# A nanobody against a Bacillota esterase domain

The target is an SGNH hydrolase-type esterase domain-containing protein from Bacillota.

Target sequence: MKIICFGDSNTWGYDPRSYLGERYPKDVRWTGLLSALPRLEVVNCGVNGRTIPNTPARVSAACAELGRYLPADVLLVMLGGNDLLCSPDFRAENVAERMERFLRDALPRLEPGRTLLVSPPPMRPGAWVDEERLITESARLGECLARTAEVLGLEFADAAAWAPGLCFDGVHLDEAGHRAVFEGVRRALGL

Starting nanobody, numbered sequentially along the chain: EVQLVESGGGLVQAGGSLRLSCAASGSLPSRNVMGWYRQAPGKQRVVVASISTSGVTYYSNSVKGRFTISRDNAKNTVYLQMNSLKPEDTAVYYCWLSLGPTYNYWGQGTQVTVSS

Co-folded model of the target and the binder:
Amino acid sequence: MKIICFGDSNTWGYDPRSYLGERYPKDVRWTGLLSALPRLEVVNCGVNGRTIPNTPARVSAACAELGRYLPADVLLVMLGGNDLLCSPDFRAENVAERMERFLRDALPRLEPGRTLLVSPPPMRPGAWVDEERLITESARLGECLARTAEVLGLEFADAAAWAPGLCFDGVHLDEAGHRAVFEGVRRALGL
Amino acid sequence: EVQLVESGGGLVQAGGSLRLSCAASGSLPSRNVMGWYRQAPGKQRVVVASISTSGVTYYSNSVKGRFTISRDNAKNTVYLQMNSLKPEDTAVYYCWLSLGPTYNYWGQGTQVTVSS
């Protein structure tokens, strides 16, 4: 089974406690834990700071990046947190609209066997989460993205249900959070 | 181009106090996080404290109640008041500036040594 994970710094495995912007070791980050399962090939397409591709050029670039690894049995998409962080006044509905537009354009080009949409971990108070909008709207992403997955006929999982641990910044998964996401993704995929 | 200028380290006896400061040069976005990490010999660099431009603070458990972080937004300067210092606080202290959750700058470090 080949799984492509398209995501941001929480997919890349960014450790905000490292002084060099380092990545959690493969045996710590959730994509690495998943790749240790028998007969799995996991491609980590996480990029620090990634938002949902929202222009024709950005969609084409994402499709070109993902296309290098096709064919794939599963495309896993976990994005939306940076959209809230980077766009003032964004609400969960704005993120879900971006996701729907992106996936309507990208999925016919990519034709993965299955697509799993994962709503990202909700934010908590922390060094980078200092306004109520971020907490409130990230908590609402699961319900909005579940509707997006339903409209598009996709599989869906909500990382909020896994209660993943976060680092001091209120944004990035800690080690326990990476394990919680691994276990949740494993279950959602029936592995 | 952003530069960080640290000052205030040194040698102090246990129970003593030090105040670190760090000024960021250059033009900064209005929203950022400043703070301090430290690295003891043979250990990983770990967060000590942080403060956002809106004044939201974080402290590691090992320094809560003893250290106080503050900032002057007009000067882009962060301060760390370190009270009740212990030998285990001995480390190189690095000023940290974050312009985004994965977009960070580091100072050169200043040595703090706490003798018993």
């Amino acid at each position: 089974m080949k799984i492509i994970c398209f995501g941001d710094s929480n997919t890349w495995g960014y450790d905000p406690r490292s002084y060099l912007g380092e990545r959690y070791p493969k045996d710590v980050r959730w994509t690495g834990l998943l790749s240790a399962l028998p007969r799995l090939e996991v491609v980590n397409c996480g990029v620090n700071g990634r938002t949902i591709p929202n222009t024709p050029a950005r969609v084409s670039a994402a499709c070109a990046e993902l296309g290098r690894y096709l064919p794939a049995d599963v495309l896993l998409v976990m994005l939306g947190g940076n959209d809230l962080l980077c766009s003032p006044d964004f609400r969960a509905e704005n993120v879900a609209e971006r996701m729907e537009r992106f996936l309507r354009d990208a999925l016919p080009r990519l034709e993965p066997g299955r697509t799993l949409l994962v709503s990202p971990p909700p934010m908590r108070p922390g060094a980078w989460v200092d306004e109520e909008r971020l907490i409130t709207e990230s908590a609402r992403l699961g319900e909005c993205l579940a509707r997006t997955a339903e409209v598009l006929g996709l599989e869906f999982a909500d990382a909020a249900a896994w209660a993943p641990g976060l680092c001091f910044d209120g944004v990035h998964l800690d080690e326990a959070g990476h394990r919680a996401v691994f276990e949740g993704v494993r279950r959602a995929l029936g592995l | 181009e952003v530069q960080l200028v640290e000052s205030g380290g040194g040698l102090v006896q246990a129970g003593g106090s030090l105040r670190l400061s760090c000024a960021a040069s250059g033009s900064l976005p209005s929203r950022n996080v400043m703070g301090w990490y430290r690295q003891a010999p043979g250990k990983q660099r770990v967060v000590v404290a942080s403060i956002s431009t809106s004044g939201v603070t974080y402290y590691s458990n090992s320094v809560k109640g003893r250290f106080t972080i503050s900032r002057d937004n007009a000067k882009n300067t962060v301060y760390l008041q370190m009270n009740s210092l212990k030998p285990e606080d001995t480390a190189v202290y690095y000023c940290w500036l974050s312009l985004g959750p994965t977009y960070n700058y580091w100072g050169q470090g200043t040595q703090v040594t706490v003798s018993s």

All structures and outcomes here come from computation, not from measurement.

## Around the target's Trp128, Asp130 and Glu131

Trial 1. The binder's Ser54, in CDR2, hydrogen-bonds to target Asp130. What does p.Ser54Arg do?

Prediction: The variant is a better predicted binder and becomes the parent, the design on which further changes are made. Arg54 lies against target Asp130 and Glu131 and forms salt bridges with both. A long, positive side chain probably suits this acidic pair.

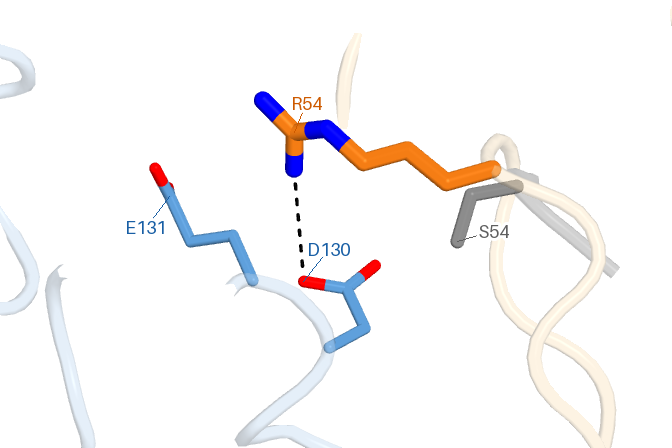
The change p.Ser54Arg beside target Asp130 and Glu131, with the old side chain gray, the new one orange and target residues blue. Throughout, dashed lines are the polar contacts of just the one model drawn; only those that persist from model to model count as bonds in the text.

Trial 2. Binder Val56 rests on target Asp130, while Gly100 in CDR3 only grazes target Trp128. How does p.Val56Met/p.Gly100Thr fare?

Prediction: Binding is more likely, by the model, and both changes are kept. Met56 still rests on Asp130 and Thr100 still grazes Trp128, so the contacts explain neither the gain nor which change supplies it.

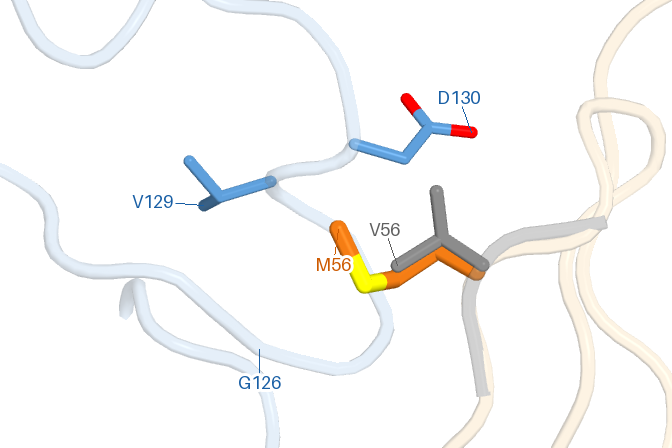
The change p.Val56Met near target Gly126, Val129 and Asp130.

Trial 3. Binder Arg54 pairs with target Asp130 and Glu131, and Thr100 skims target Trp128. What if both become serine, in p.Arg54Ser/p.Thr100Ser?

Prediction: This is a poorer predicted binder, so the parent stays. Ser54 has a hydrogen bond to Asp130 in place of the salt bridges, while Ser100 still skims Trp128. Given trial 1, losing arginine is the likely cause.

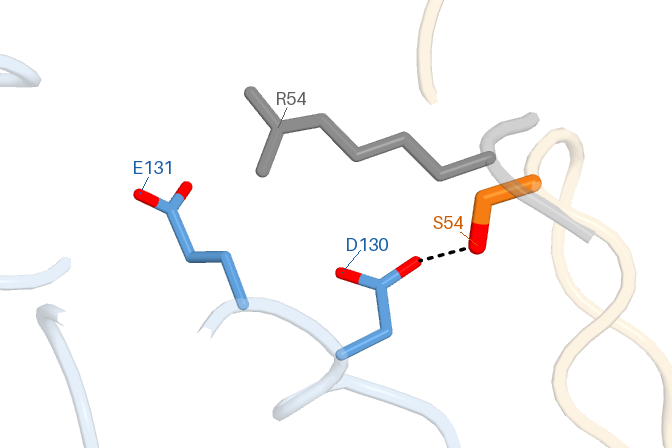
The change p.Arg54Ser beside target Asp130 and Glu131.

Trial 4. In CDR1, Arg31 leans on target Trp128, hydrogen-bonds to its backbone and forms a salt bridge with target Asp130, but sits near the target's positive Arg133. In CDR2, Tyr58 touches target Phe168. What follows from p.Arg31Lys/p.Tyr58Val?

Prediction: A better predicted binder results, and it becomes the parent. Lys31 stays against Trp128 and pairs with both Asp130 and Glu131, while binder Arg54 now touches Asp130 and bonds to its backbone. Val58 meets target Gly126, and binder Met56 reaches target Pro125. Less repulsion from Arg133 may help, but the two changes cannot be credited separately.

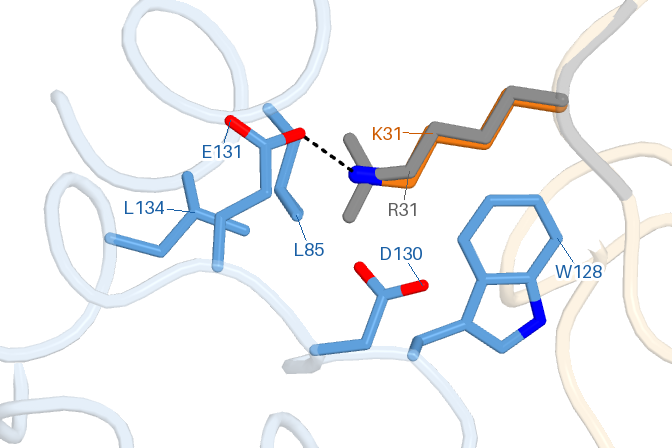
The change p.Arg31Lys among target Trp128, Asp130 and Glu131.

Trial 5. Binder Lys31 engages target Trp128 and the acidic pair, and Pro101 in CDR3 also sits against Trp128. Does p.Lys31Gln/p.Pro101Leu help or hurt?

Prediction: The model finds it far less likely to bind, and it is dropped. Leu101 touches target Leu85, Trp128, Val171 and His172, but Gln31 loses its salt bridges and hardly reaches Trp128. Although binder Arg54 takes over the bridges, the lost charge or the lost proline rigidity could be costly.

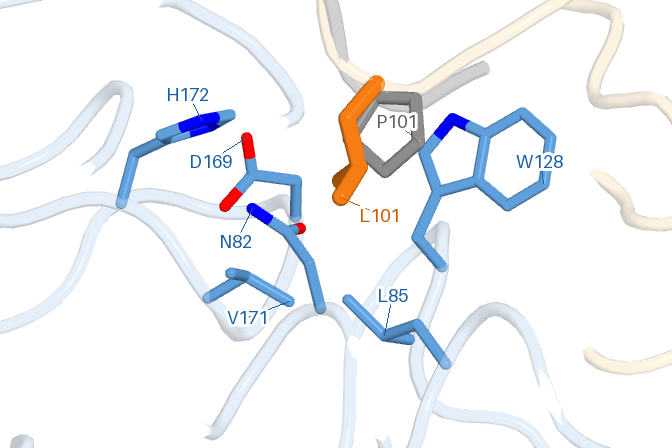
The change p.Pro101Leu among target Leu85, Trp128, Val171 and His172.

## The CDR3 and CDR2 contact surfaces

Trial 6. Asn104 in CDR3 hydrogen-bonds to target Tyr14. What happens with p.Asn104Met?

Prediction: The variant is a much poorer predicted binder, and the parent stands. Met104 only brushes target Tyr14 and Pro16. Methionine lacks asparagine's amide, so the missing hydrogen bond is the probable cause.

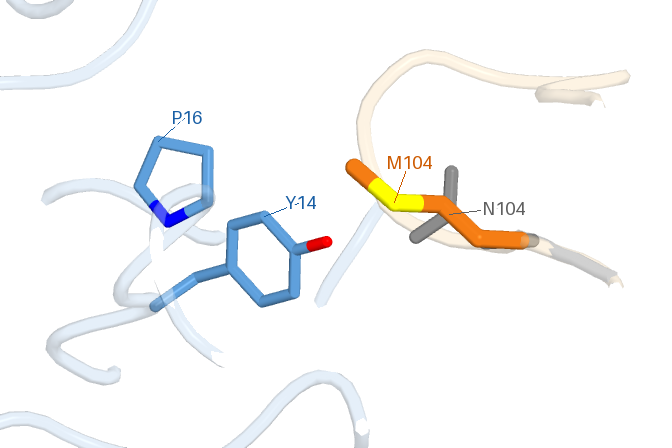
The change p.Asn104Met beside target Tyr14 and Pro16.

Trial 7. Ser50 in CDR2 makes little contact with target Ala127 and Phe168. What would a large ring do here, in p.Ser50Trp?

Prediction: Modelled binding becomes far less likely, so serine stays. Trp50 presses against target Gly126, Ala127 and Phe168, while binder Val58 loses its contact with Gly126. The ring may crowd its neighbours out of position.

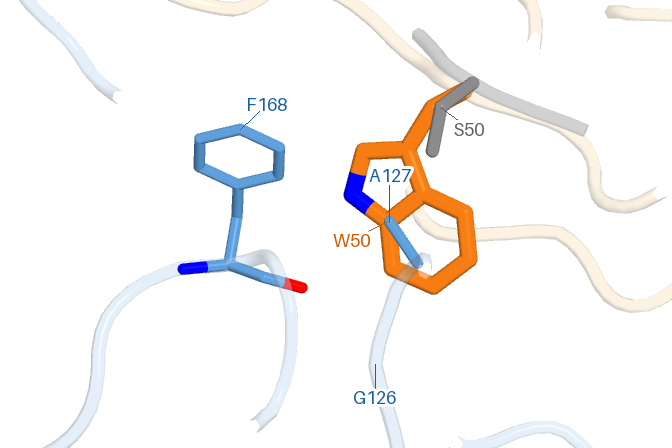
The change p.Ser50Trp near target Gly126, Ala127 and Phe168.

Trial 8. Binder Pro101 lies against target Trp128. How does p.Pro101Ile fare on its own?

Prediction: It gives a far poorer predicted binder and is set aside. Ile101 keeps Trp128 and adds target Val171 and His172, and framework Tyr37 gains contact with target Arg17. Since the extra contacts bring no net benefit, proline's ring may matter for holding CDR3 in shape.

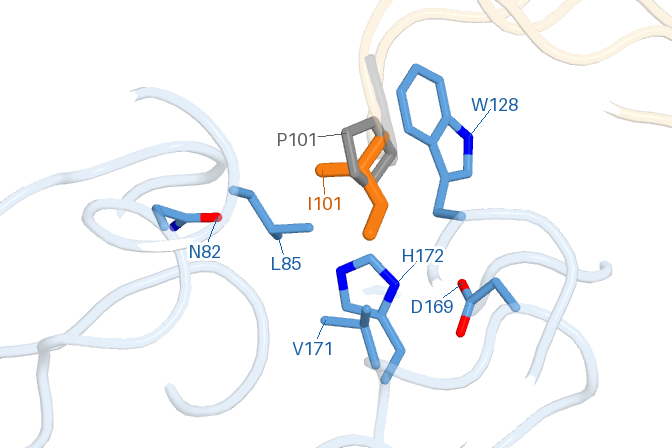
The change p.Pro101Ile among target Trp128, Val171 and His172.

Trial 9. Ser52 in CDR2 touches target Asp130 and hydrogen-bonds to it, while binder Thr100 grazes target Trp128. What comes of p.Ser52Val/p.Thr100Ser?

Prediction: By the model, this design is much less likely to bind, and neither change is kept. Val52 touches Asp130 without the hydrogen bond, and Ser100 remains marginal. Binder Trp96 gains target Ala127, while Met56 loses target Pro125. Replacing a hydroxyl with a nonpolar group beside a carboxylate is a plausible cause, though it is not tested alone.

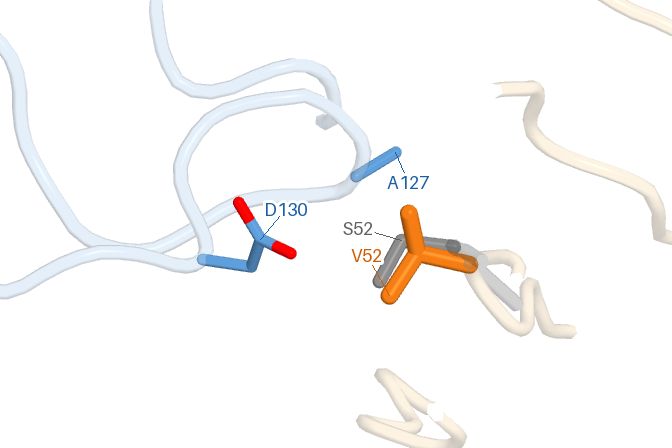
The change p.Ser52Val beside target Ala127 and Asp130.

Trial 10. Binder Arg54 bonds to the backbone of target Asp130, and Ser98 in CDR3 touches and hydrogen-bonds to target Trp128. What about two amides, p.Arg54Gln/p.Ser98Asn?

Prediction: The pair makes a much poorer predicted binder, leaving the parent in place. Gln54 touches Asp130 without the backbone bond, while Asn98 keeps both kinds of contact with Trp128. The loss may reflect less positive charge near the acidic pair, or added bulk at position 98.

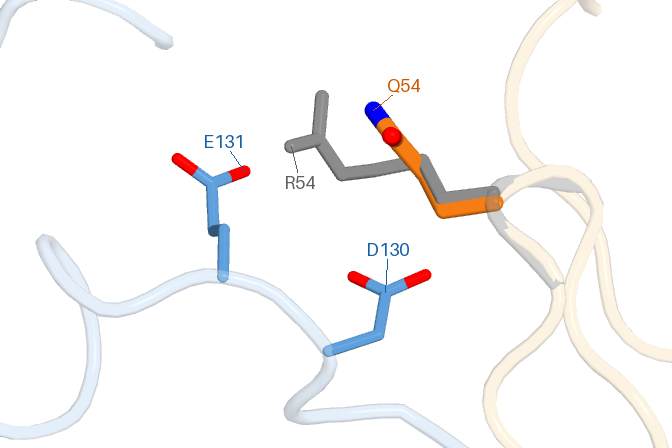
The change p.Arg54Gln beside target Asp130 and Glu131.

Trial 11. In CDR3, Pro101 meets target Trp128 and Asn104 bonds to target Tyr14. Where does p.Pro101Gly/p.Asn104Val lead?

Prediction: Binding is far less likely in the model, and the parent is retained. The binder cannot be placed reliably on the target, so there are no new contacts to interpret. A looser loop and a lost hydrogen bond would fit trials 8 and 6.

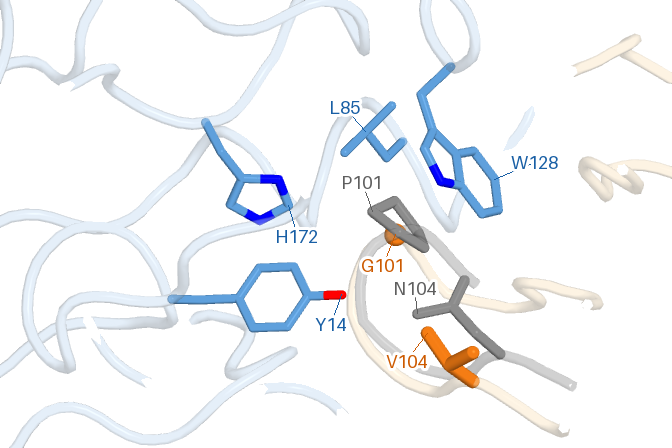
The changes p.Pro101Gly/p.Asn104Val with target Tyr14, Leu85, Trp128 and His172.

Trial 12. Binder Lys31 touches target Trp128 and bridges the acidic pair, while Asn104 bonds to target Tyr14. What is the effect of p.Lys31Tyr/p.Asn104Thr?

Prediction: This is a far poorer predicted binder and is not carried forward. Tyr31 touches Trp128 and hydrogen-bonds to target Asp130 but cannot form salt bridges, and Thr104 scarcely reaches Tyr14. Binder Ser98 also loses its bond to Trp128, though Arg54 trades its packing against Asp130 for a salt bridge. The lost polar contacts probably add up.

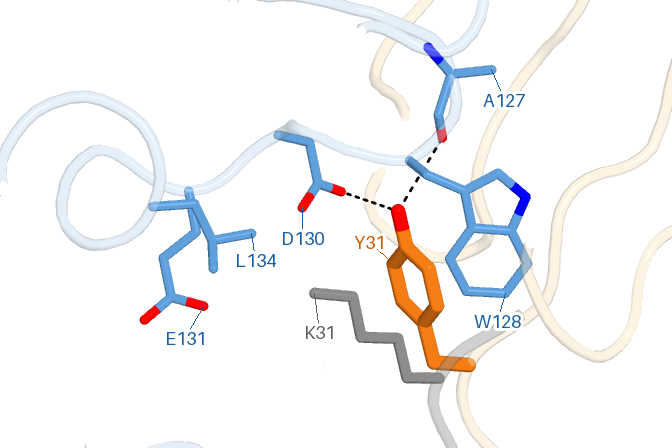
The change p.Lys31Tyr among target Trp128, Asp130 and Glu131.

## Around the target's Gly126, Ala127 and Phe168

Trial 13. Binder Arg54 holds the backbone of target Asp130, and Val58 sits on target Gly126. How does p.Arg54Tyr/p.Val58Leu compare with the parent?

Prediction: It is much less likely to bind, by the model, and is discarded. Tyr54 makes only faint contact with the acidic pair. Leu58 covers target Gly126 and Ala127, while binder Met56 loses target Pro125. Removing arginine is a likely contributor, as in trials 3 and 10, so leucine's own effect remains unknown.

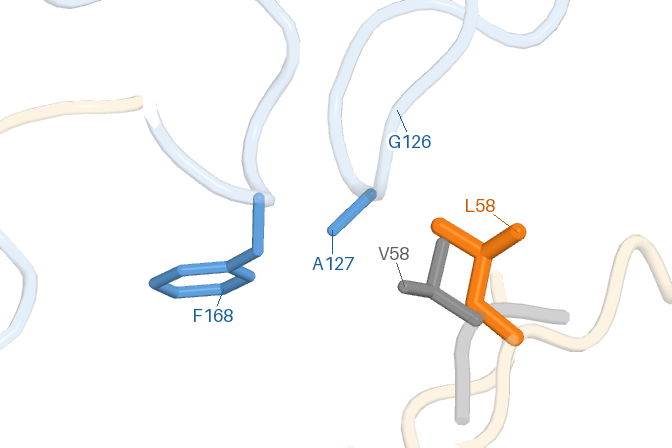
The change p.Val58Leu near target Gly126, Ala127 and Phe168.

Trial 14. Binder Ser50 lightly brushes target Ala127 and Phe168. What does a flexible polar side chain do, in p.Ser50Gln?

Prediction: A much poorer predicted binder emerges, and serine again stays. Gln50 settles against Ala127 and Phe168, but binder Trp96 loses its contact with Phe168. As with tryptophan, a larger residue costs a neighbour its contact, suggesting that there is little room here.

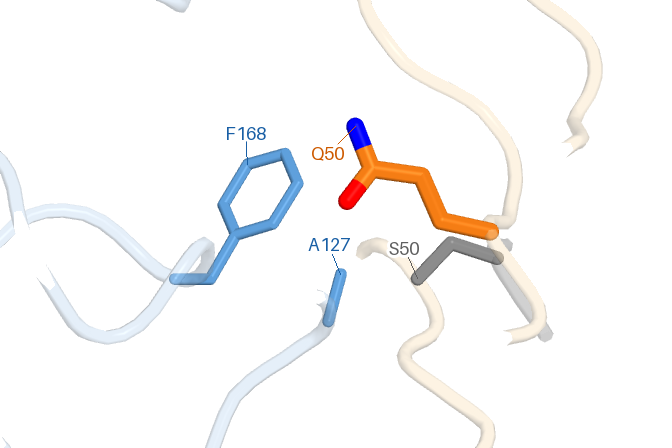
The change p.Ser50Gln beside target Ala127 and Phe168.

Trial 15. Binder Val58 rests against target Gly126. What happens when a hydroxyl replaces a methyl, in p.Val58Thr?

Prediction: The variant is a comparable predicted binder, and the parent is kept. Thr58 touches target Gly126 and Ala127, and framework Tyr37 gains contact with target Arg17. Threonine's similar size and branching probably let it stand in for valine.

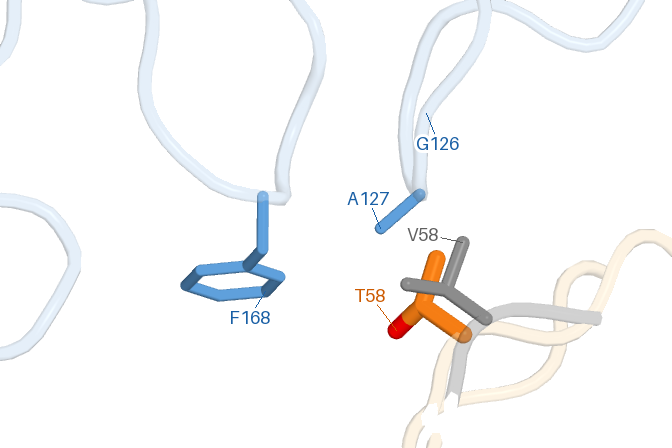
The change p.Val58Thr near target Gly126, Ala127 and Phe168.

## The whole interface

The best design is the parent from trial 4, p.Arg31Lys/p.Ser54Arg/p.Val56Met/p.Tyr58Val/p.Gly100Thr. It is a far better predicted binder than the starting nanobody, and its interface is modelled with confidence.

Final sequence: EVQLVESGGGLVQAGGSLRLSCAASGSLPSKNVMGWYRQAPGKQRVVVASISTRGMTVYSNSVKGRFTISRDNAKNTVYLQMNSLKPEDTAVYYCWLSLTPTYNYWGQGTQVTVSS

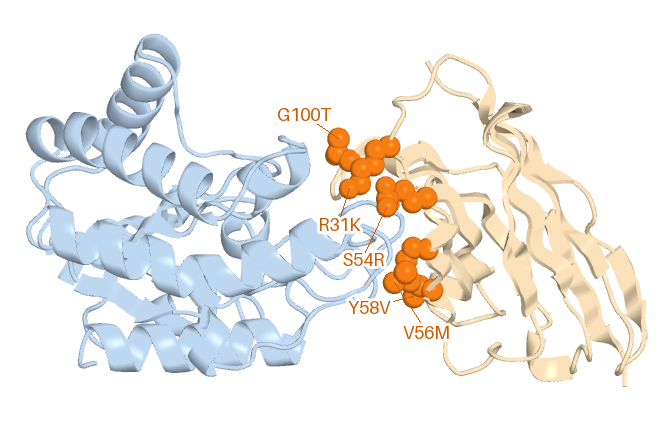
The final complex, with the target pale blue, the binder pale orange and side chains that differ from the start as orange spheres.

What does this target want from a binder? The predictions favor positive side chains facing its Asp130 and Glu131, here binder Lys31 and Arg54, with Ser52 supplying a hydrogen bond and Met56 lying alongside. The evidence is clearest for Arg54, which is tested alone. Around target Trp128, they favor keeping binder Pro101, accompanied by Val33 and Ser98, and at target Tyr14 they favor the amide of Asn104.

Binder position 50 appears to need a small residue, while 58 accepts either valine or threonine. The rest of the interface is never varied: binder Val47 and Trp96 meet target Phe168, Arg45 and Trp106 meet target Tyr19, Tyr37 bonds to target Pro16, and Thr102 touches target Tyr14 and Asn48.

The predictions argue against removing the binder's positive charges near the acidic pair, trading its hydrogen bonds for nonpolar side chains, enlarging Ser50 or replacing Pro101. At those last two positions, a side chain can touch more of the target and still give a much poorer predicted binder.